User: The target is a bacterial methylmalonyl-CoA epimerase, and the binder is a nanobody, numbered sequentially along its chain.

Target: MIKTIKHIGLAVEDLDAASDFFRKHFQVSVSEREYFGELAFAFIPVEQMSLELLQSTSDDGQIAKFIQKKGQGVHHIAFEVDDIQAELDRLKAEGLKLINEKPYLNAHEDLVAFIHPKSTYGVLIELIQTRTGG

Starting nanobody: QVQLVESGGGLVQAGGSLRLSCAASGSKSNIPFMGWYRQAPGKQRELVAAIARDGKEYYGDFVKGRFTISRGNAKNTVYLQMNSLSVEDTAVYYCAAVRDHEGIDARMYWGQGTQVTVSS

In silico complex, binder last:
């Protein structure tokens, strides 16, 4: 079952500029920049959840492609779940289109999988199961 | 576009060892996720071991220290050293990769699988 919103991903053209903007205008902290694949990202913690600022490190990266089509803005919503494989199996049986039928590991060693936005009102949904007891 | 070539499967006696290898091609950059999954007859495919770009390793609970994942010297190559094999380890072993994390392109690429058969 969904437990909480873990983070909301924001597609930005310039991660440093966006980080400075949020620090200045919303008086928030922004984590150190991290990298995974062709992505650069940083988190803005807000209580038990975060905003995740996302930038592609190349012109043909997926965040760059998203921005070319839709502009900067909300890219995805990530829900924390207790049992990601059980949720994926249930959602598939209910007829939702999954991008990943099996989970894989993200940069923080949490199990993740994506649901295709065709099945979720146009919103890219990520499921996350944390290794440390969820 | 990512293509995975697996090798190293075969028939082995219980208590024996095998080393699986997988090389990924079709990616301009290092692949952020590569891992091994297995599927025994009538079972769901399950994660055996994975290695992140930063070298951190993950193992399924059933591994219990018997298997080791590692990166090879060649770009986008991973190995699975399997020791102390038992009949319960008999399965098709699949290499898998995710090239593009975070989004619609985060689909998983699979190899064709290599059979591991452990005899008593």
């Amino acid at each position: 079952m969904i437990k909480t919103i873990k983070h909301i991903g924001l597609a930005v053209e310039d991660l440093d500029a966006a980080s400075d903007f949020f620090r200045k205008h919303f008086q928030v902290s922004v984590s150190e920049r991290e990298y995974f694949g062709e992505l650069a990202f940083a988190f803005i913690p807000v209580e038990q959840m975060s905003l995740e600022l996302l930038q592609s490190t190349s012109d043909d990266g997926q965040i760059a492609k998203f921005i070319q089509k839709k502009g900067q803005g909300v890219h995805h919503i990530a829900f924390e779940v207790d049992d990601i494989q059980a949720e994926l199996d249930r959602l598939k049986a209910e007829g939702l289109k999954l991008i990943n039928e099996k989970p894989y590991l993200n940069a923080h060693e949490d199990l993740v999988a994506f649901i295709h936005p065709k099945s979720t009102y146009g919103v890219l949904i990520e499921l996350i199961q944390t290794r440390t007891g969820g | 576009q990512v293509q995975l070539v697996e090798s190293g499967g075969g028939l082995v006696q219980a208590g024996g060892s095998l080393r699986l290898s997988c090389a990924a091609s079709g990616s301009k950059s290092n692949i952020p996720f590569m891992g091994w999954y297995r599927q025994a007859p009538g079972k769901q495919r399950e994660l055996v071991a994975a290695i992140a770009r930063d070298g951190k390793e993950y193992y399924g609970d059933f591994v219990k220290g018997r298997f080791t994942i590692s990166r090879g010297n060649a770009k986008n190559t991973v190995y699975l050293q399997m020791n102390s094999l038992s009949v319960e380890d008999t399965a098709v072993y699949y290499c898998a990769a995710v090239r593009d994390h975070e989004g619609i392109d985060a689909r998983m690429y699979w190899g064709q699988g290599t059979q591991v058969t452990v005899s008593s």

What is the site like?

Advisor: It spans strands, helices and loops, mixing hydrophobic side chains with charged and polar ones. All structures and binding effects here are computed from models, not measured.

User: If the M108F variant were made, would it lose grip on the target?

Advisor: Yes, its predicted grip loosens. This CDR3 swap replaces flexible methionine with a rigid ring. Neither design has a reliable pose, so contacts cannot explain the decline. Met108 stays.

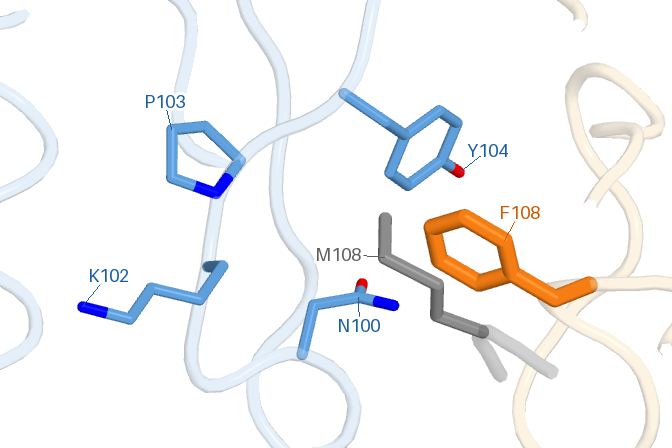
M108F beside target Asn100, Lys102 and Tyr104, with the old side chain gray, the new one orange and target residues blue. These views use one predicted model apiece and draw its polar contacts as dashes; the discussion ignores those that don't recur across predictions.

User: Is I104F an improvement or a regression over the start?

Advisor: A predicted regression. A larger, aromatic side chain at this CDR3 position still leaves the nanobody's placement uncertain, and the cause is unclear. Ile104 stays.

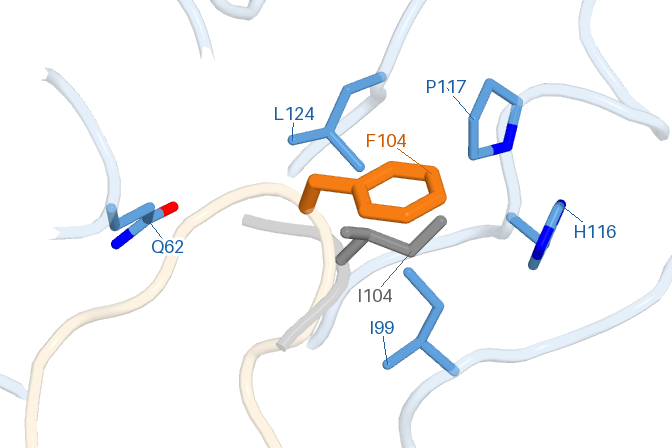
I104F with target Ile99, His116 and Pro117.

User: I'm tempted to drop E102A. Would I miss a better binder?

Advisor: Yes, it is predicted to bind far better and becomes the best design so far. The nanobody now takes a defined pose, with Ala102 in CDR3 just brushing target Leu39, Gln62, Ile63, His75, Phe114 and Leu124. Such light contact suggests the gain comes from removing glutamate, whose length and charge would be costly in these largely hydrophobic surroundings.

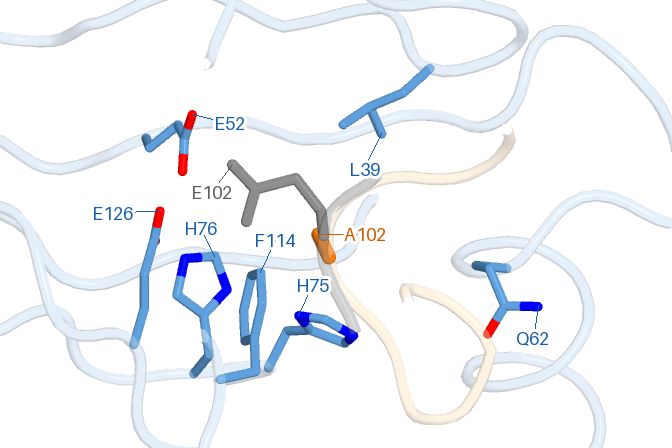
E102A with target Leu39, Gln62, His75 and Phe114.

User: Does adding A106P reduce binding?

Advisor: Yes, predicted binding falls sharply. Ala106 in CDR3 rests against target Phe114 and hydrogen-bonds through its backbone to target Asn100. With proline, no dependable pose remains. Its ring restricts the backbone and removes the amide hydrogen, either of which could upset this loop.

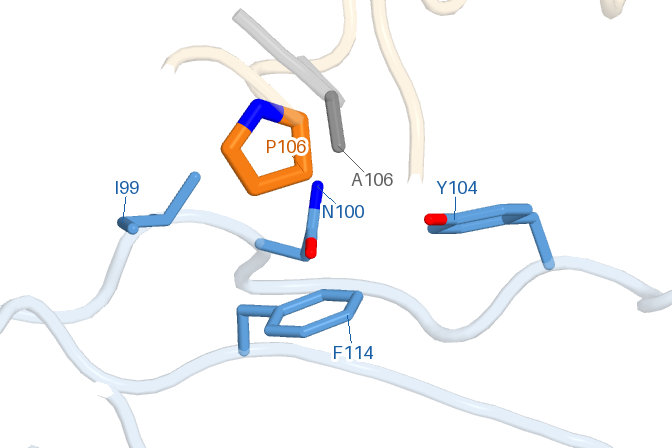
A106P with target Asn100 and Phe114.

User: Would D100L loosen the nanobody's grip?

Advisor: Yes, the modelled grip is far weaker. Asp100 in CDR3 contacts target Gln62 but sits near the like charge of target Glu38. Leucine removes that repulsion, yet the pose becomes uncertain, so a short polar side chain may matter more than the charge conflict.

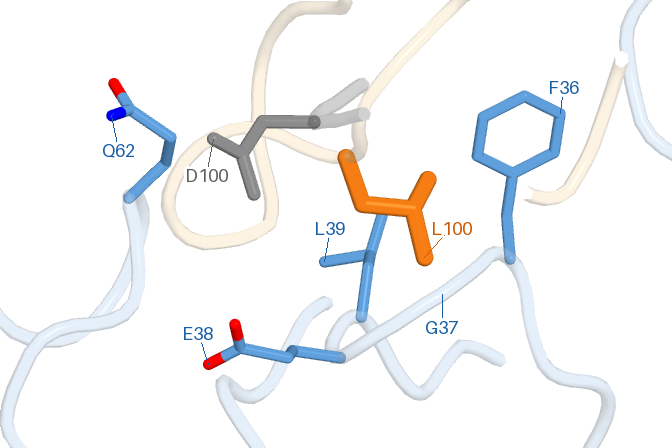
D100L laid onto the earlier pose, with target Glu38, Leu39 and Gln62.

User: Is F33Y a step forward or back?

Advisor: A large step back in predicted binding. Phe33 in CDR1 lies against target Tyr104 and Leu105, while the tyrosine variant cannot be placed reliably. The added hydroxyl may lack room or a polar partner there.

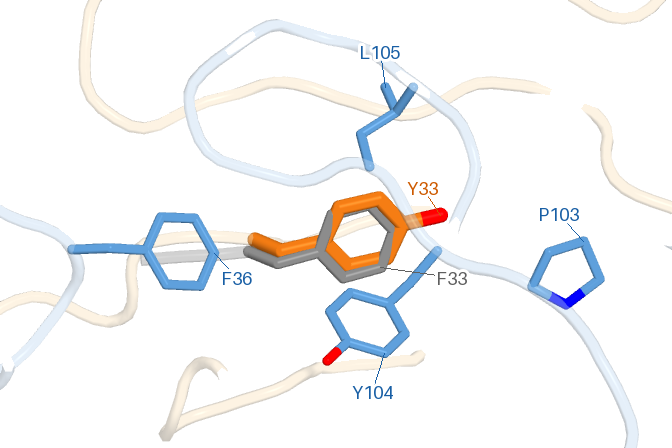
F33Y with target Tyr104 and Leu105.

User: Would skipping the combination of P32D, H101G and D105H mean missing a better binder?

Advisor: No, expected binding is far worse, with no settled pose. Beforehand, Pro32 in CDR1 touches target Phe36 and Gly37. In CDR3, His101 contacts target Phe36, Leu39 and Phe114 and hydrogen-bonds to Tyr104, while the nanobody's Asp105 hydrogen-bonds to target Gln62. Any of these swaps could be responsible.

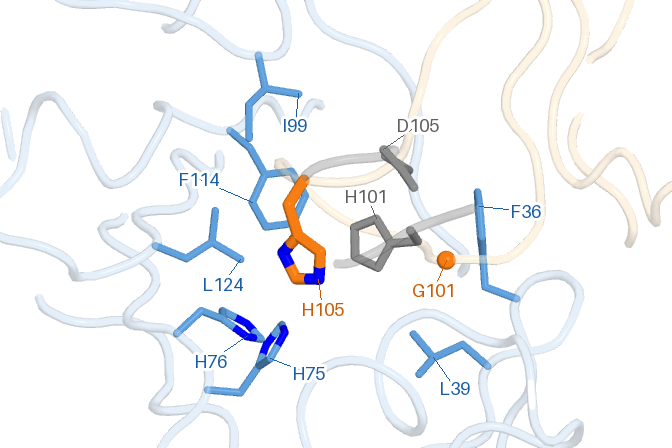
D105H and H101G laid onto the earlier pose, with target Phe36, Leu39 and Phe114.

User: Do V98T, D100G and H101S together reduce binding?

Advisor: Yes, greatly in the prediction, and the pose is unresolved. These CDR3 swaps add polarity where Val98 meets target Tyr104, strip the side chain beside target Gln62, and remove the His101 ring. Lost packing is plausible, but the effects cannot be separated.

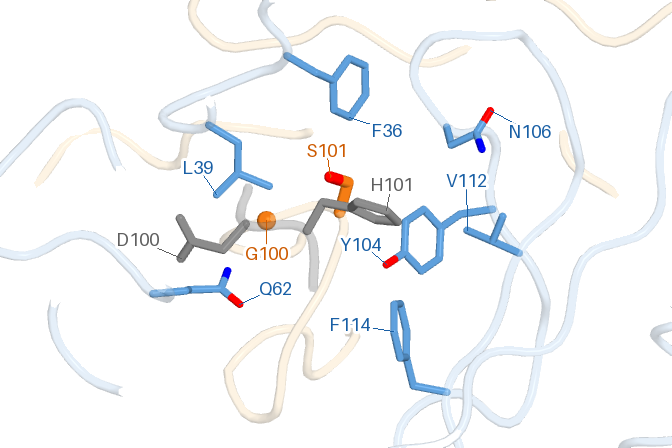
H101S and D100G with target Leu39, Gln62, Tyr104 and Phe114.

User: Would the K56P variant lose grip?

Advisor: No, its predicted grip tightens, and it joins E102A in the best design so far. Both lysine and proline at this CDR2 position lean on target Glu109, and elsewhere the nanobody's Asp100 gains a backbone hydrogen bond to target Gln62. Proline may help by steadying the loop.

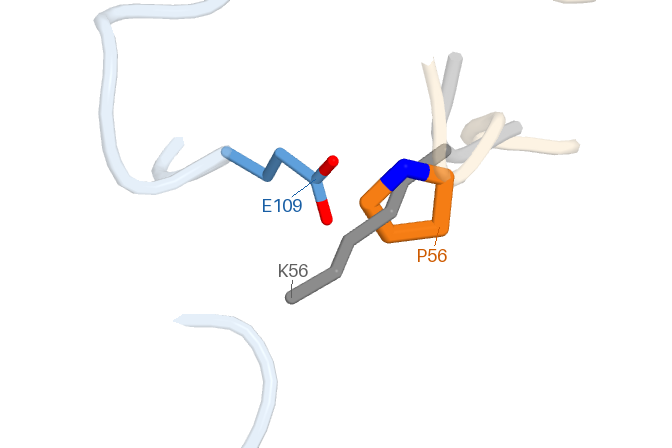
K56P with target Glu109.

User: Is combining G55S, A106G and R107W an improvement or a regression?

Advisor: A predicted improvement, so all three carry forward. In CDR2, Gly55 has no steady contact, whereas Ser55 hydrogen-bonds to target Glu109. In CDR3, Arg107 only grazes target Ile99 and Asn100, while tryptophan's broad ring covers both, plus Gln62 and Tyr104. Gly106 trades alanine's contacts for a backbone hydrogen bond to target Gln62.

Elsewhere, the nanobody's Arg53 gains a salt bridge to target Glu34, its Ala52 meets target Leu105, and its Gln44 exchanges a hydrogen bond with target Asp89 for packing against Lys102. Its Asp100 loses the recently gained backbone bond, and its His101 leaves target Phe36. No single swap can take the credit.

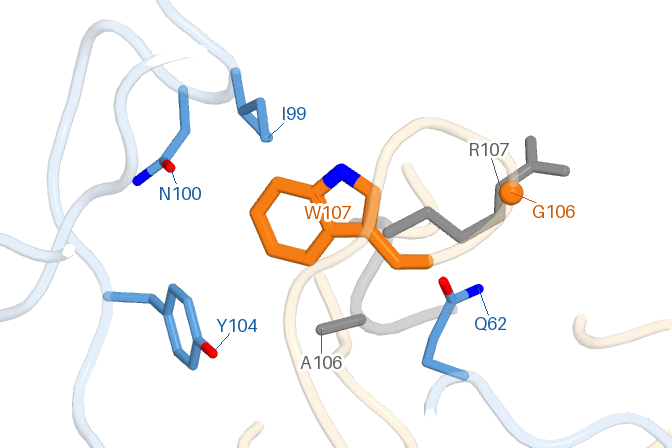
A106G and R107W, with the old binder laid onto the new pose, beside target Gln62, Ile99, Asn100 and Tyr104.

User: On this new background, would I miss anything by dropping D100L?

Advisor: No, predicted binding again declines steeply. Asp100 now contacts target Glu38, Leu39 and Gln62, hydrogen-bonding to the backbone of the last. Leucine's side chain cannot make that bond, which may be partly why no clear pose emerges.

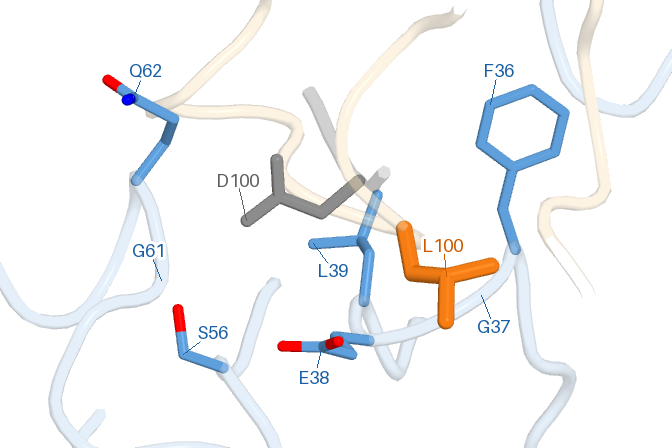
D100L laid onto the earlier pose, with target Glu38, Gly61 and Gln62.

User: Does the variant with N30I, P32A and R53H reduce binding?

Advisor: Yes, computed binding drops. In CDR1, position 30 skims target Gly37 either way, while Ala32 keeps proline's contact with target Phe36 but loses Gly37. In CDR2, His53 rests on target Tyr35 and Phe36, without arginine's salt bridge to Glu34 or its hydrogen bonds to the Tyr35 and Ala107 backbones. Other CDR2 interactions with target Leu105, Glu109 and Leu111 also go. Losing arginine's reach and charge is a plausible cause, though it is not isolated.

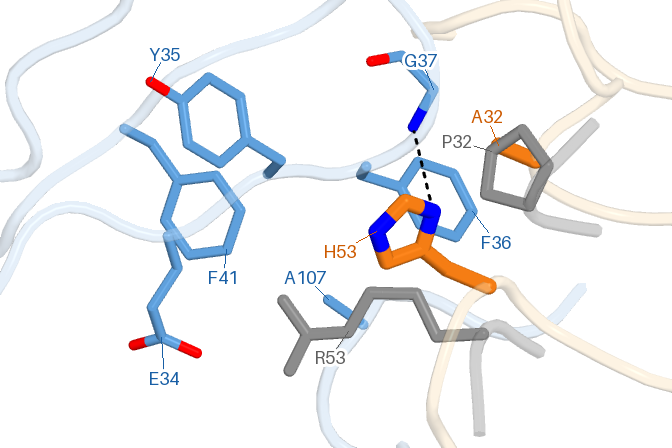
R53H and P32A with target Glu34, Tyr35, Phe36 and Gly37.

User: Would E57Y, Y58I and R99V together loosen the grip?

Advisor: Yes, severely in the model, leaving no trustworthy pose. In CDR2, Glu57 hardly reaches target Arg131, but Tyr58 lies against target Leu105, Leu111 and Arg131. Arg99 in CDR3 forms salt bridges with target Glu38 and Asp60. Removing the ring at 58 and the charge at 99 could both hurt.

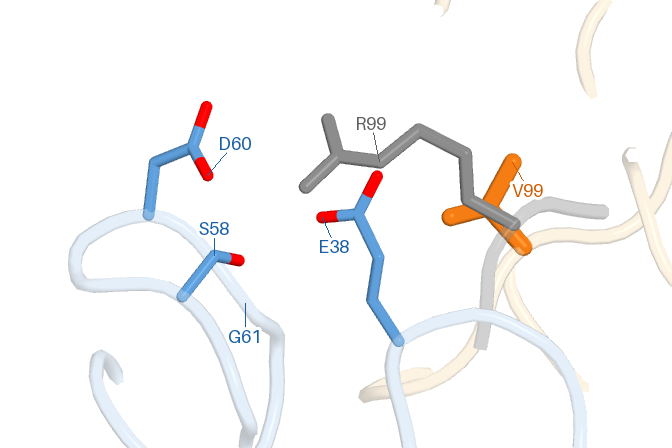
R99V laid onto the earlier pose, with target Glu38 and Asp60.

User: Is the S55G, P56K and H101M variant better or worse than the best design so far?

Advisor: Far worse by prediction, with uncertain placement. It reverses both CDR2 swaps beside target Glu109 and replaces the His101 ring, which contacts target Leu39 and Phe114, with a flexible chain. Earlier designs hold a pose with Gly55 and Lys56, which casts suspicion on H101M without proving it responsible.

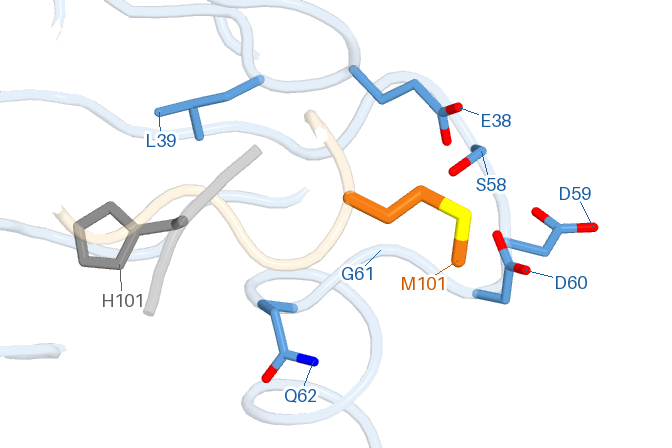
H101M laid onto the earlier pose, with target Glu38, Leu39 and Gln62.

User: If I leave out R99K, do I miss a better binder?

Advisor: No, it is expected to bind less well. Arg99 pairs backbone to backbone with target Glu38 besides making its salt bridges, whereas lysine merely brushes target Gly37. The nanobody's Val98 gains contact with target Phe36, but its Ser29, Arg53 and Asp100 each lose an interaction. Positive charge alone seems insufficient, and arginine's longer, forked side chain probably bridges the acids better.

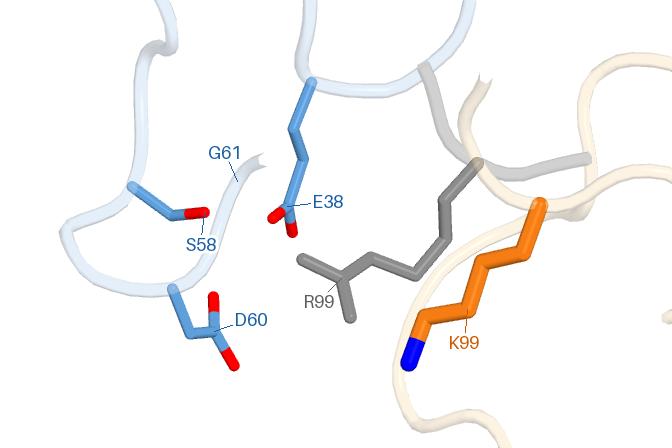
R99K with target Glu38 and Asp60.

User: Do F33Y, V98I and W107P together reduce binding?

Advisor: Yes, the predicted loss is large, and no convincing pose remains. The nanobody's Phe33, Val98 and Trp107 all touch target Tyr104, so enlarging two and replacing the third with proline may dismantle that cluster. F33Y alone is already damaging on an earlier background, leaving the others' share unknown.

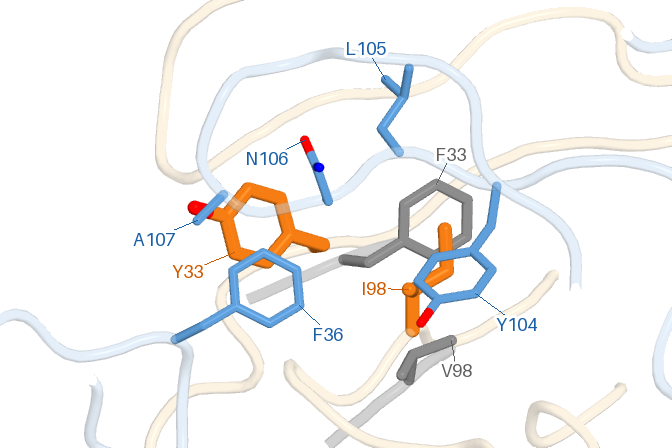
F33Y and V98I laid onto the earlier pose, with target Phe36, Tyr104 and Leu105.

User: Which design comes out best overall?

Advisor: The one carrying G55S, K56P, E102A, A106G and R107W. It has a confidently modelled interface and is predicted to bind far better than the start.

Its sequence: QVQLVESGGGLVQAGGSLRLSCAASGSKSNIPFMGWYRQAPGKQRELVAAIARDSPEYYGDFVKGRFTISRGNAKNTVYLQMNSLSVEDTAVYYCAAVRDHAGIDGWMYWGQGTQVTVSS

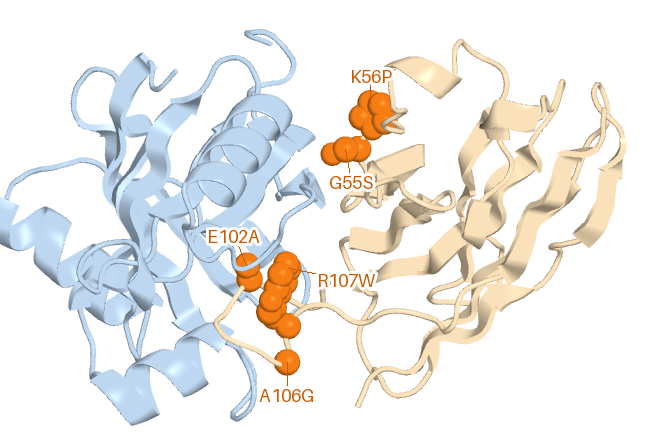
The final complex, with the target pale blue, the binder pale orange and side chains that differ from the start as orange spheres.

User: What does this target want from a binder?

Advisor: The predictions favor a small, uncharged residue at nanobody position 102, the clearest single gain. They also favor hydrophobic packing around target Tyr104 and Leu105, supplied by the nanobody's Phe33, Tyr58, Val98 and Trp107, with its His101 against target Leu39 and Phe114.

For polar contacts, they favor arginine at 99 facing target Glu38 and Asp60, and aspartate at 100 beside target Gln62. Proline suits position 56. The nanobody's Arg53 facing target Glu34, its Ser55 facing target Glu109, and its Gly106 also belong to the favored design, though their support, like that for positions 58, 98, 101 and 107, comes from contacts and combined swaps.

The predictions argue against glutamate at 102, proline at 106, leucine at 100 and, on the starting background, phenylalanine at 104 or 108. Even the conservative swaps F33Y and R99K cost predicted binding.